Engineer: Which surface of the target does our 82-residue minibinder cover at the outset? The target is a MarR family transcriptional regulator from Oscillospiraceae, possibly just one domain of it.
Target sequence: MMPGRITGPMPERIIEYLGACGRFLHYKMGEKAGRRRIFTILSKAKELPQRELQDILGICSGSLSEILAKMEADGFLEKAKSKTDGRQLNLRLTEAGKKEAVEQEKDYQRRVRRMVACLSREEQESLLKMLTALAECWWDLDQNREEQGAIVSGDSGNGKRSSE
Starting binder sequence: MSKKEEAKRVADLLLADGYFGEFFLKRKAEKLKKSSNAAKKAYKNFLKAYKEYKATGFKDEEKQEEFGFAILEVFREARKLQ

The predicted pose of the binder on its target:
């Protein structure tokens, strides 16, 4: 029996398991997440400045440049200088890139279905409702701590781990 | 493209990024609140615009425009920190 390794009050165990799930998603799916996100965004945008793509993705310029270079080398996207600002690069998917985006979305949907398949549909619905409630609650707590911490401004972000 | 069209486009693109786009922008905006009064205001405006737009089921065009302008304001303030 394993209850000795999963100890403590239920709220603590819930947070620990959410953390473990988050680490799994980060390390096992994060490698492909950037490329898939770019396919999704460019499919909808048709053409987009590279700086705007970086802002939306929230990743550093080095990481973005590496992913884009590989996608360009694979023939999935093309870069062009903006006609209105020659120092700005515009991005768009090639026809091969549009086809690949469809395949990447199908692959993603298959993967996530398998990842939750151990739960019944009813359990998935319940879990989604509970996770949504937690996410909203944690944003509210962060706002309240910011207002309460106005006197002690130095500790507002570094000690909080609930939304990561 | 008009400023209203740009705002609506960025709101659509952020939501198309789904969980990652919504989550990472919220995280970026949250970090801005520590940097200046202008950045803190952009963060609060972003939260307000997001909540109002979400309350319409992400359907109301006026709220979409307001959310998009708030996103662009967060981007502008974030660039000052780079």
């Amino acid at each position: 029996m394993m209850p000795g390794r999963i100890t403590g009050p239920m709220p603590e165990r819930i947070i620990e398991y959410l953390g473990a799930c988050g680490r799994f998603l980060h390390y096992k799916m994060g490698e492909k997440a950037g490329r898939r996100r770019i396919f999704t965004i460019l499919s909808k945008a048709k053409e987009l400045p590279q700086r705007e793509l970086q802002d939306i993705l929230g990743i550093c310029s080095g990481s973005l440049s590496e992913i884009l270079a590989k996608m360009e080398a694979d023939g999935f996207l093309e870069k062009a200088k903006s006609k209105t600002d020659g120092r700005q690069l515009n991005l768009r998917l090639t026809e091969a890139g549009k086809k690949e985006a469809v395949e990447q979305e199908k692959d993603y949907q298959r993967r996530v279905r398998r990842m939750v398949a151990c739960l019944s549909r009813e359990e998935q619905e319940s879990l989604l409702k509970m996770l949504t409630a937690l996410a909203e609650c944690w944003w509210d707590l962060d706002q309240n701590r910011e207002e309460q911490g106005a006197i002690v401004s130095g500790d507002s972000g570094n000690g909080k781990r609930s939304s990561e | 493209m008009s400023k209203k069209e740009e705002a609506k486009r960025v709101a659509d693109l952020l939501l198309a990024d789904g969980y990652f786009g919504e989550f990472f922008l919220k995280r970026k905006a949250e970090k801005l609140k520590k940097s200046s009064n202008a950045a803190k205001k952009a963060y609060k405006n972003f939260l307000k615009a997001y909540k109002e737009y979400k309350a319409t089921g992400f359907k109301d065009e006026e709220k979409q425009e307001e959310f998009g302008f708030a996103i662009l304001e967060v981007f502008r303030e974030a660039r000052k920190l780079q």

Analyst: A mostly helical surface with two main areas. One is a greasy patch formed by the target's Ile41, Ala45, Leu48 and Ile56, edged by charged Arg37, Lys44, Glu52 and Asp55. The other surrounds the target's Trp139 and is rich in acids: Glu136, Asp140, Asp142 and Glu146. The binder sets Leu13 and Phe75 against the first area and several lysines against the second. All structures and binding outcomes here are computed, not measured, so whether any design really binds is unknown.

Engineer: The first round is Val10→Thr, in the binder's helix 1. Does it make the binder–target association less stable?

Analyst: No, predicted stability is about the same, so the starting design remains the current lead. Val10 only grazes the target's Glu52, while Thr10 hydrogen-bonds to it. The pose also shifts, and the contacts don't show why the new bond brings no net gain.

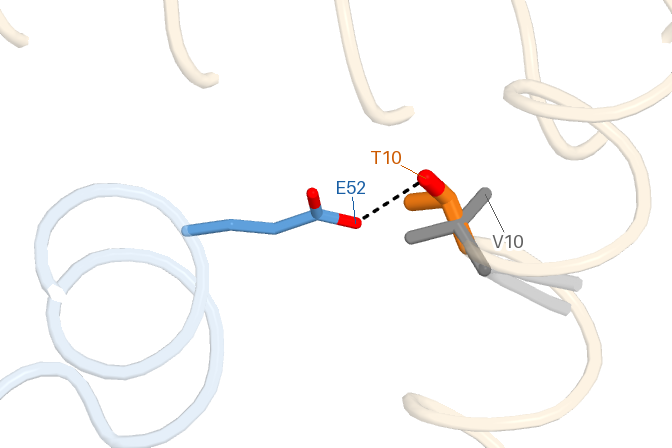
Close-up of Val10→Thr, with the old side chain gray, the new one orange and the target's Glu52 blue. Each close-up shows one of several predicted models, with close polar atoms joined by dashes; only those that persist from model to model count as bonds in the text.

Engineer: Next is Lys33→Glu, in helix 2. Does it raise, lower or preserve binding?

Analyst: It preserves it, according to the predictions, and the current lead stays. Lys33 forms a salt bridge with the target's Glu146; Glu33 puts a negative charge near that same acid. The binder's Asp17 also loses its packing against the target's Arg37 as the pose shifts. These losses look unfavorable, so the contacts don't explain the even result.

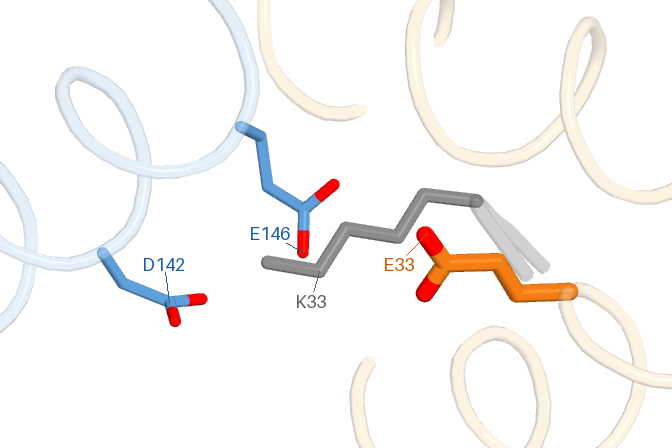
Close-up of Lys33→Glu, with the target's Asp142 and Glu146.

Engineer: Then Lys34→Tyr, one position along. Is this variant a weaker or stronger partner?

Analyst: Apparently neither: the model ranks it level with the current lead, which is kept. Lys34 has only a marginal contact with the target's Ser156, and Tyr34 has no lasting contact at all. The likely reason is that this side chain contributes little to the interface, although the pose does shift.

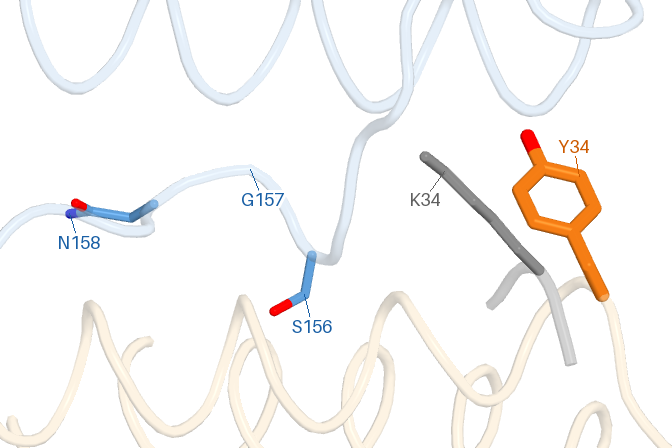
Close-up of Lys34→Tyr, with the target's Ser156, Gly157 and Asn158.

Engineer: Now Asp17→Lys, in the loop after helix 1. Is the association less stable?

Analyst: Yes, much less stable by prediction, and the mutation is dropped. Asp17 forms a salt bridge with the target's Arg37 and also lies against Ile41. With Lys17 the model can't settle on a reliable pose, so there are no new contacts to read. A plausible cause is charge: lysine would meet Arg37 with like charge instead of opposite.

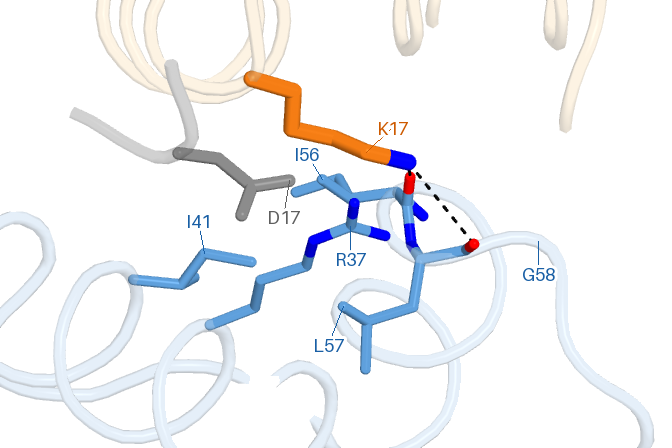
Close-up of Asp17→Lys, with the target's Arg37, Ile41, Ile56, Leu57 and Gly58.

Engineer: The next round pairs Lys28→Arg in helix 2 with Ala78→Leu in helix 4. Do they raise, lower or preserve binding?

Analyst: They raise it, by prediction, and both are carried into the new current lead. Lys28 only skims the target's Asp55 and Gly58. Arg28 hydrogen-bonds to the backbone of Asp55 and rests against Gly58. Residue 78 has no steady target contact before or after. Elsewhere, the binder's Glu22 and Phe23 now reach the target's Trp139, while Phe24 leaves Arg37. Arg28's contacts may well help, but this round can't divide the credit.

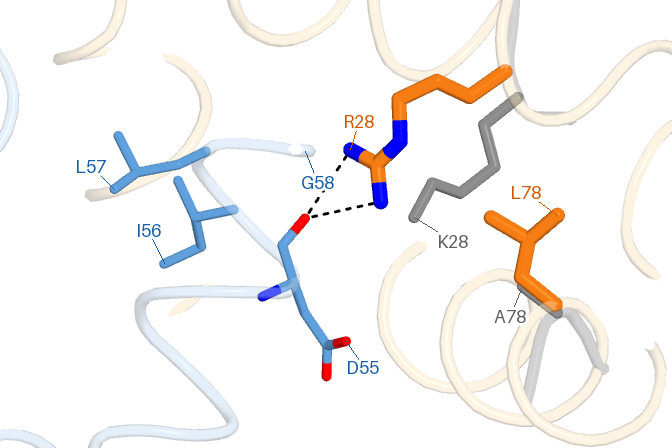
Close-up of Lys28→Arg, the old binder laid onto the new pose, with the target's Asp55, Ile56, Leu57 and Gly58.

Engineer: Another pair: Glu30→Asn in helix 2 and Phe75→Lys in helix 4. Weaker or stronger partner?

Analyst: Far weaker, the model suggests, so the current lead stands. Glu30 sits near the target's Asp142, like charge to like, and Asn30 has no steady contact. Phe75 covers the target's Asp55 and Ile56; Lys75 keeps only Asp55. The pose shifts too, and the binder's Arg9 loses its salt bridge with Glu52. Giving up an aromatic ring against Ile56 is a likely contributor, but the mutations aren't separated here.

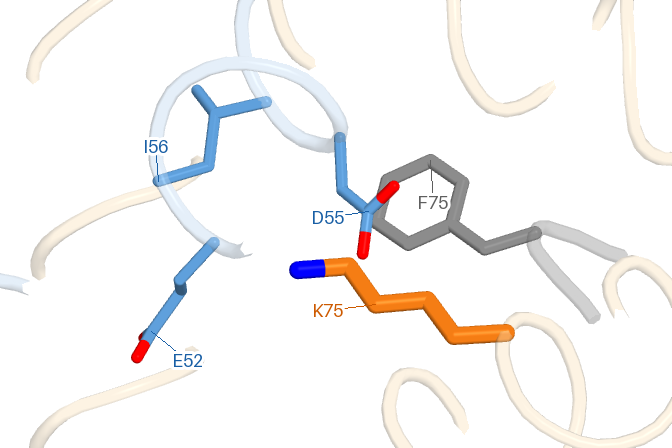
Close-up of Phe75→Lys, with the target's Glu52, Asp55 and Ile56.

Engineer: Back to the loop with Asp17→Gln. Does it make the association less stable?

Analyst: Yes, it is predicted to be less stable, and Asp17 is retained. Gln17 is hardly idle: it hydrogen-bonds to the target's Arg37 and to the backbone of Ile56, and lies against Ile41 and Ile56. What it lacks is the negative charge for a salt bridge with Arg37, and that probably matters more than the added contacts.

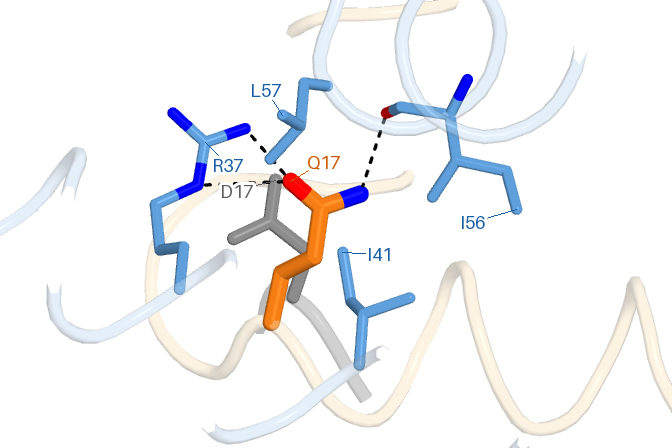
Close-up of Asp17→Gln, with the target's Arg37, Ile41, Ile56 and Leu57.

Engineer: Next, Tyr50→Leu in helix 3 together with Arg79→Tyr in helix 4. Is binding raised, lowered or preserved?

Analyst: Lowered, by prediction; neither mutation is kept. Tyr50 lies against the target's Trp139, and Leu50 has no steady contact. Arg79 forms a salt bridge with the target's Asp55 despite sitting near Arg51; Tyr79 keeps only packing against Arg51. The binder's Phe23 also loses Ala135 and Trp139. Losing an aromatic contact and a salt bridge could each hurt, and the round doesn't say which dominates.

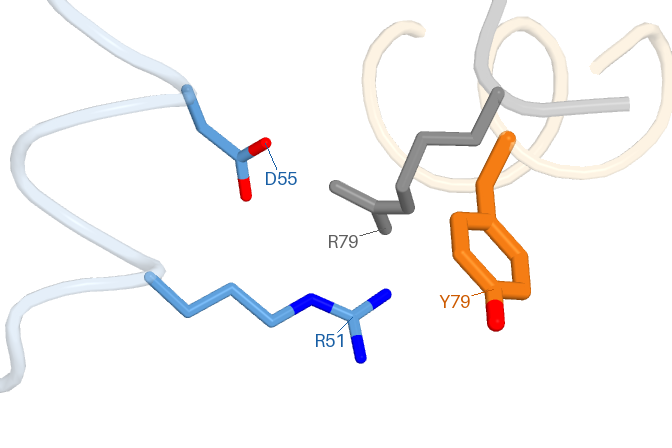
Close-up of Arg79→Tyr, with the target's Arg51 and Asp55.

Engineer: Now two charge removals, Arg9→Gln in helix 1 and Lys51→Gln in helix 3. Weaker or stronger partner?

Analyst: Neither, as far as the predictions can tell, and the current lead is unchanged. Arg9 bonds to the backbone of the target's Glu47 and forms a salt bridge with Glu52. Gln9 gives up the salt bridge but bonds to the backbones of Lys46 and Glu47 and rests on Ala45. Lys51 loses its salt bridge with Asp140, leaving Gln51 with marginal contacts. The new contacts at position 9 may offset some of the lost charge pairing, though the pose also shifts.

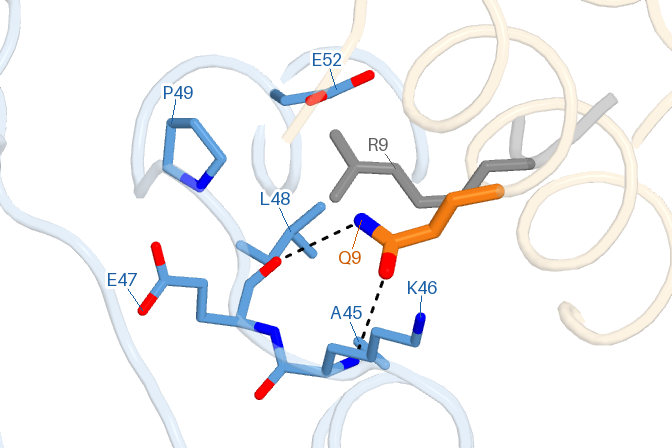
Close-up of Arg9→Gln, with the target's Ala45, Lys46, Glu47, Leu48, Pro49 and Glu52.

Engineer: Then Leu13→Pro, in the middle of helix 1. Is the association less stable?

Analyst: Yes, far less stable in the model, so Leu13 stays. Leu13 nestles among the target's Ile41, Lys44, Ala45, Leu48 and Ile56; Pro13 has no steady target contact. The pose shifts, and neighbors Arg9, Asp12 and Ala16 lose contacts as well. Some new ones form near Trp138 and Glu146, evidently without compensating. Proline fits poorly inside a helix, which probably adds to the loss of the greasy side chain.

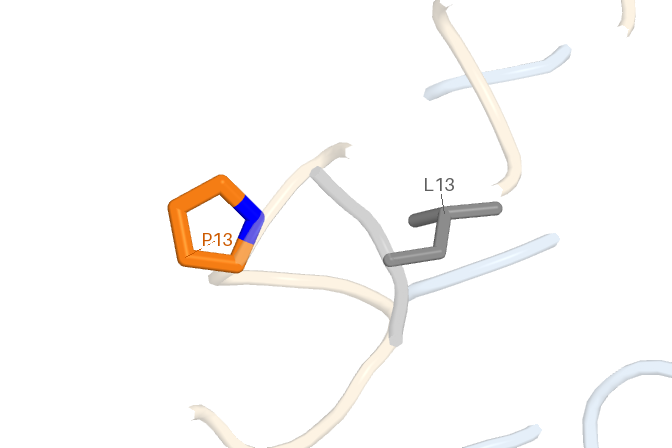
Close-up of Leu13→Pro, the old binder laid onto the new pose, with no target residue close enough to be drawn.

Engineer: Phe75→Ile comes next, alone this time. Does it raise, lower or preserve binding?

Analyst: It lowers it, by prediction, and Phe75 remains. Ile75 still rests on the target's Asp55 but loses Ile56. Because this mutation stands alone, the drop belongs to position 75. Isoleucine is greasy too, so the likely shortfall is the size and flat face of the aromatic ring.

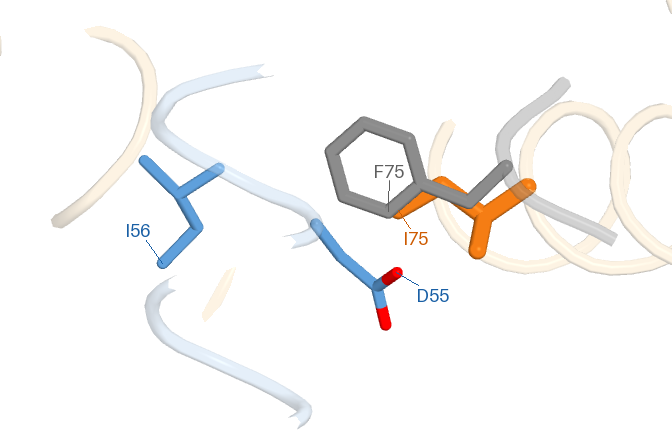
Close-up of Phe75→Ile, with the target's Asp55 and Ile56.

Engineer: What about Arg28→Met, with Leu78 left in place? Weaker or stronger partner?

Analyst: Weaker, it is predicted, so the current lead keeps Arg28. Met28 loses both the hydrogen bond to the backbone of the target's Asp55 and the packing against Gly58. The pose shifts, and the binder's Glu22, Phe23 and Phe46 lose contacts around Trp139 and Ala135. Methionine can't supply arginine's polar, charged end, a probable reason for the drop. This supports Arg28 over methionine, but doesn't measure Leu78's share of the earlier gain.

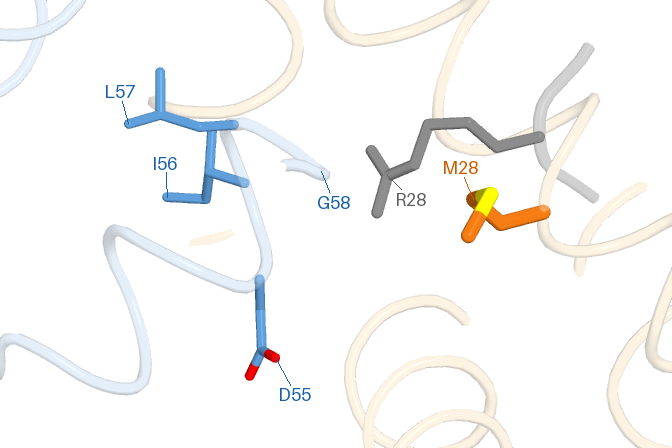
Close-up of Arg28→Met, with the target's Asp55, Ile56, Leu57 and Gly58.

Engineer: Next, Tyr19→Phe in the loop with Arg79→His in helix 4. Is the association less stable?

Analyst: No, the computed stability is about the same, and the current lead stays. Tyr19 only brushes the target's Met29, and Phe19 has no steady contact. His79 swaps Arg79's salt bridge with Asp55 for a hydrogen bond. Keeping a polar link to Asp55 may be why little changes.

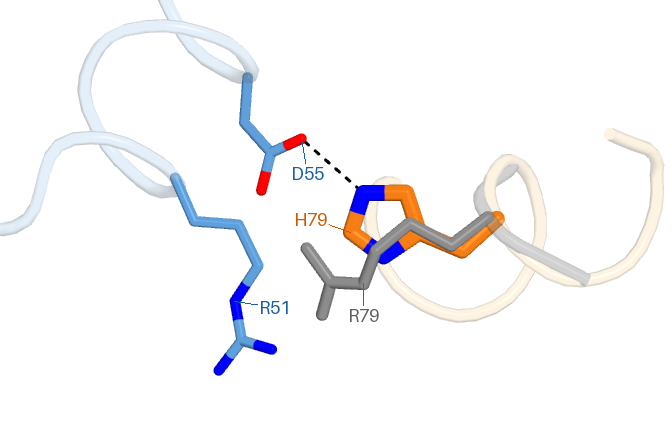
Close-up of Arg79→His, with the target's Arg51 and Asp55.

Engineer: Now Glu6→His, near the start of helix 1. Is binding raised, lowered or preserved?

Analyst: Raised, by prediction, and His6 joins the current lead. Glu6 sits near the target's Glu52, negative beside negative. His6 hydrogen-bonds to Glu52 and packs against it. Replacing a probable repulsion with a polar attraction is a simple explanation, and the mutation stands alone.

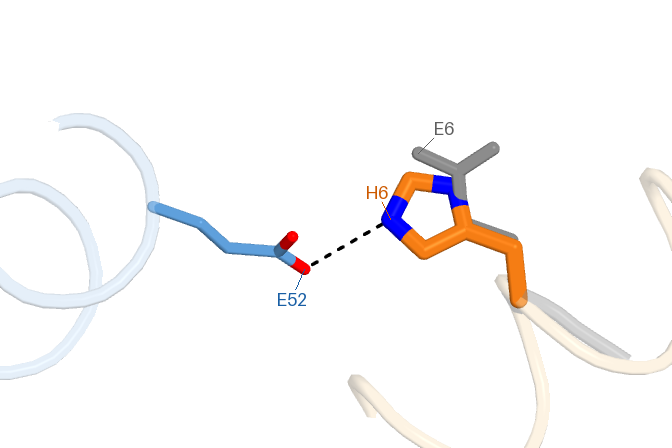
Close-up of Glu6→His, with the target's Glu52.

Engineer: And Arg9→Trp in helix 1 with Asn37→Thr in helix 3? Weaker or stronger partner?

Analyst: Weaker, according to the model, and both are set aside. Trp9 covers the target's Ile41, Ala45, Leu48 and Ile56, but loses Arg9's bonds to Glu47 and Glu52. Residue 37 has no steady contact either way. The pose shifts, and Leu13 loses Lys44, Ala45 and Leu48. Trp9 may be taking greasy surface that Leu13 already uses, though the pairing leaves some doubt.

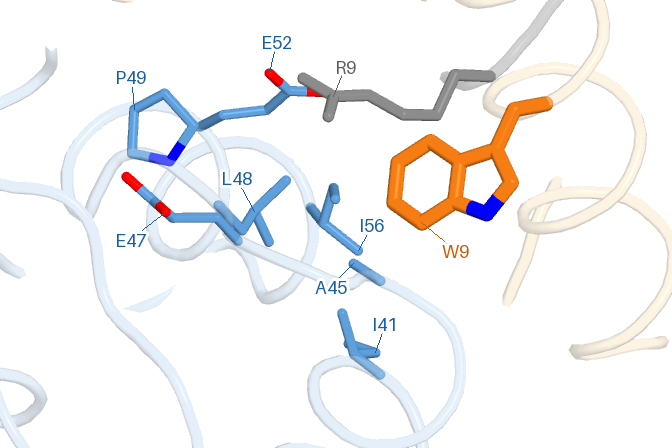
Close-up of Arg9→Trp, with the target's Ile41, Ala45, Glu47, Leu48, Pro49, Glu52 and Ile56.

Engineer: That was the last round. Where does the design end up?

Analyst: The overall best is the lead with Glu6→His, Lys28→Arg and Ala78→Leu, predicted to bind far better than the starting design.
Final binder sequence: MSKKEHAKRVADLLLADGYFGEFFLKRRAEKLKKSSNAAKKAYKNFLKAYKEYKATGFKDEEKQEEFGFAILEVFRELRKLQ

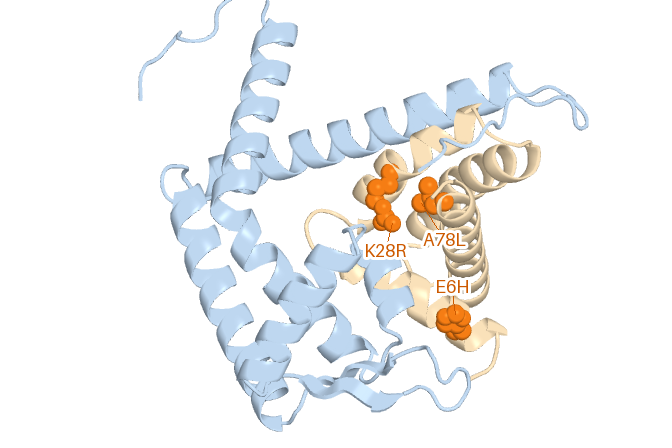
The whole final complex, target pale blue and binder pale orange, with the side chains that differ from the start as orange spheres.

Engineer: So what does this target want from a binder?

Analyst: The predictions favor a greasy core with matched charges around it. At position 13, leucine fills the patch around the target's Ile41, Ala45, Leu48 and Ile56, and proline should be avoided. At 75, phenylalanine is favored over isoleucine, and the lysine variant also fared badly, though alongside another mutation.

Around that core, position 17 wants a negative charge for the target's Arg37; neutral glutamine is worse and positive lysine far worse. Position 28 favors arginine, reaching the backbone of Asp55, over methionine. Position 6 favors histidine over glutamate beside Glu52. Position 79 seems to need a polar partner for Asp55: arginine or histidine serves, while tyrosine came out worse in a paired round. Position 9 appears to accept arginine or glutamine but not tryptophan, again judged only from pairs.

Near the target's Trp139, the final model places Phe23, Phe46, Leu47 and Tyr50. Keeping that greasy, largely aromatic cluster is sensible, but no round tests any of them alone. Positions 10, 33 and 34 tolerate the changes tried, so they look like poor places to seek large gains. Above all, avoid like charges at Arg37, and don't count contacts alone: Gln17 and Trp9 both gain some and still rank worse.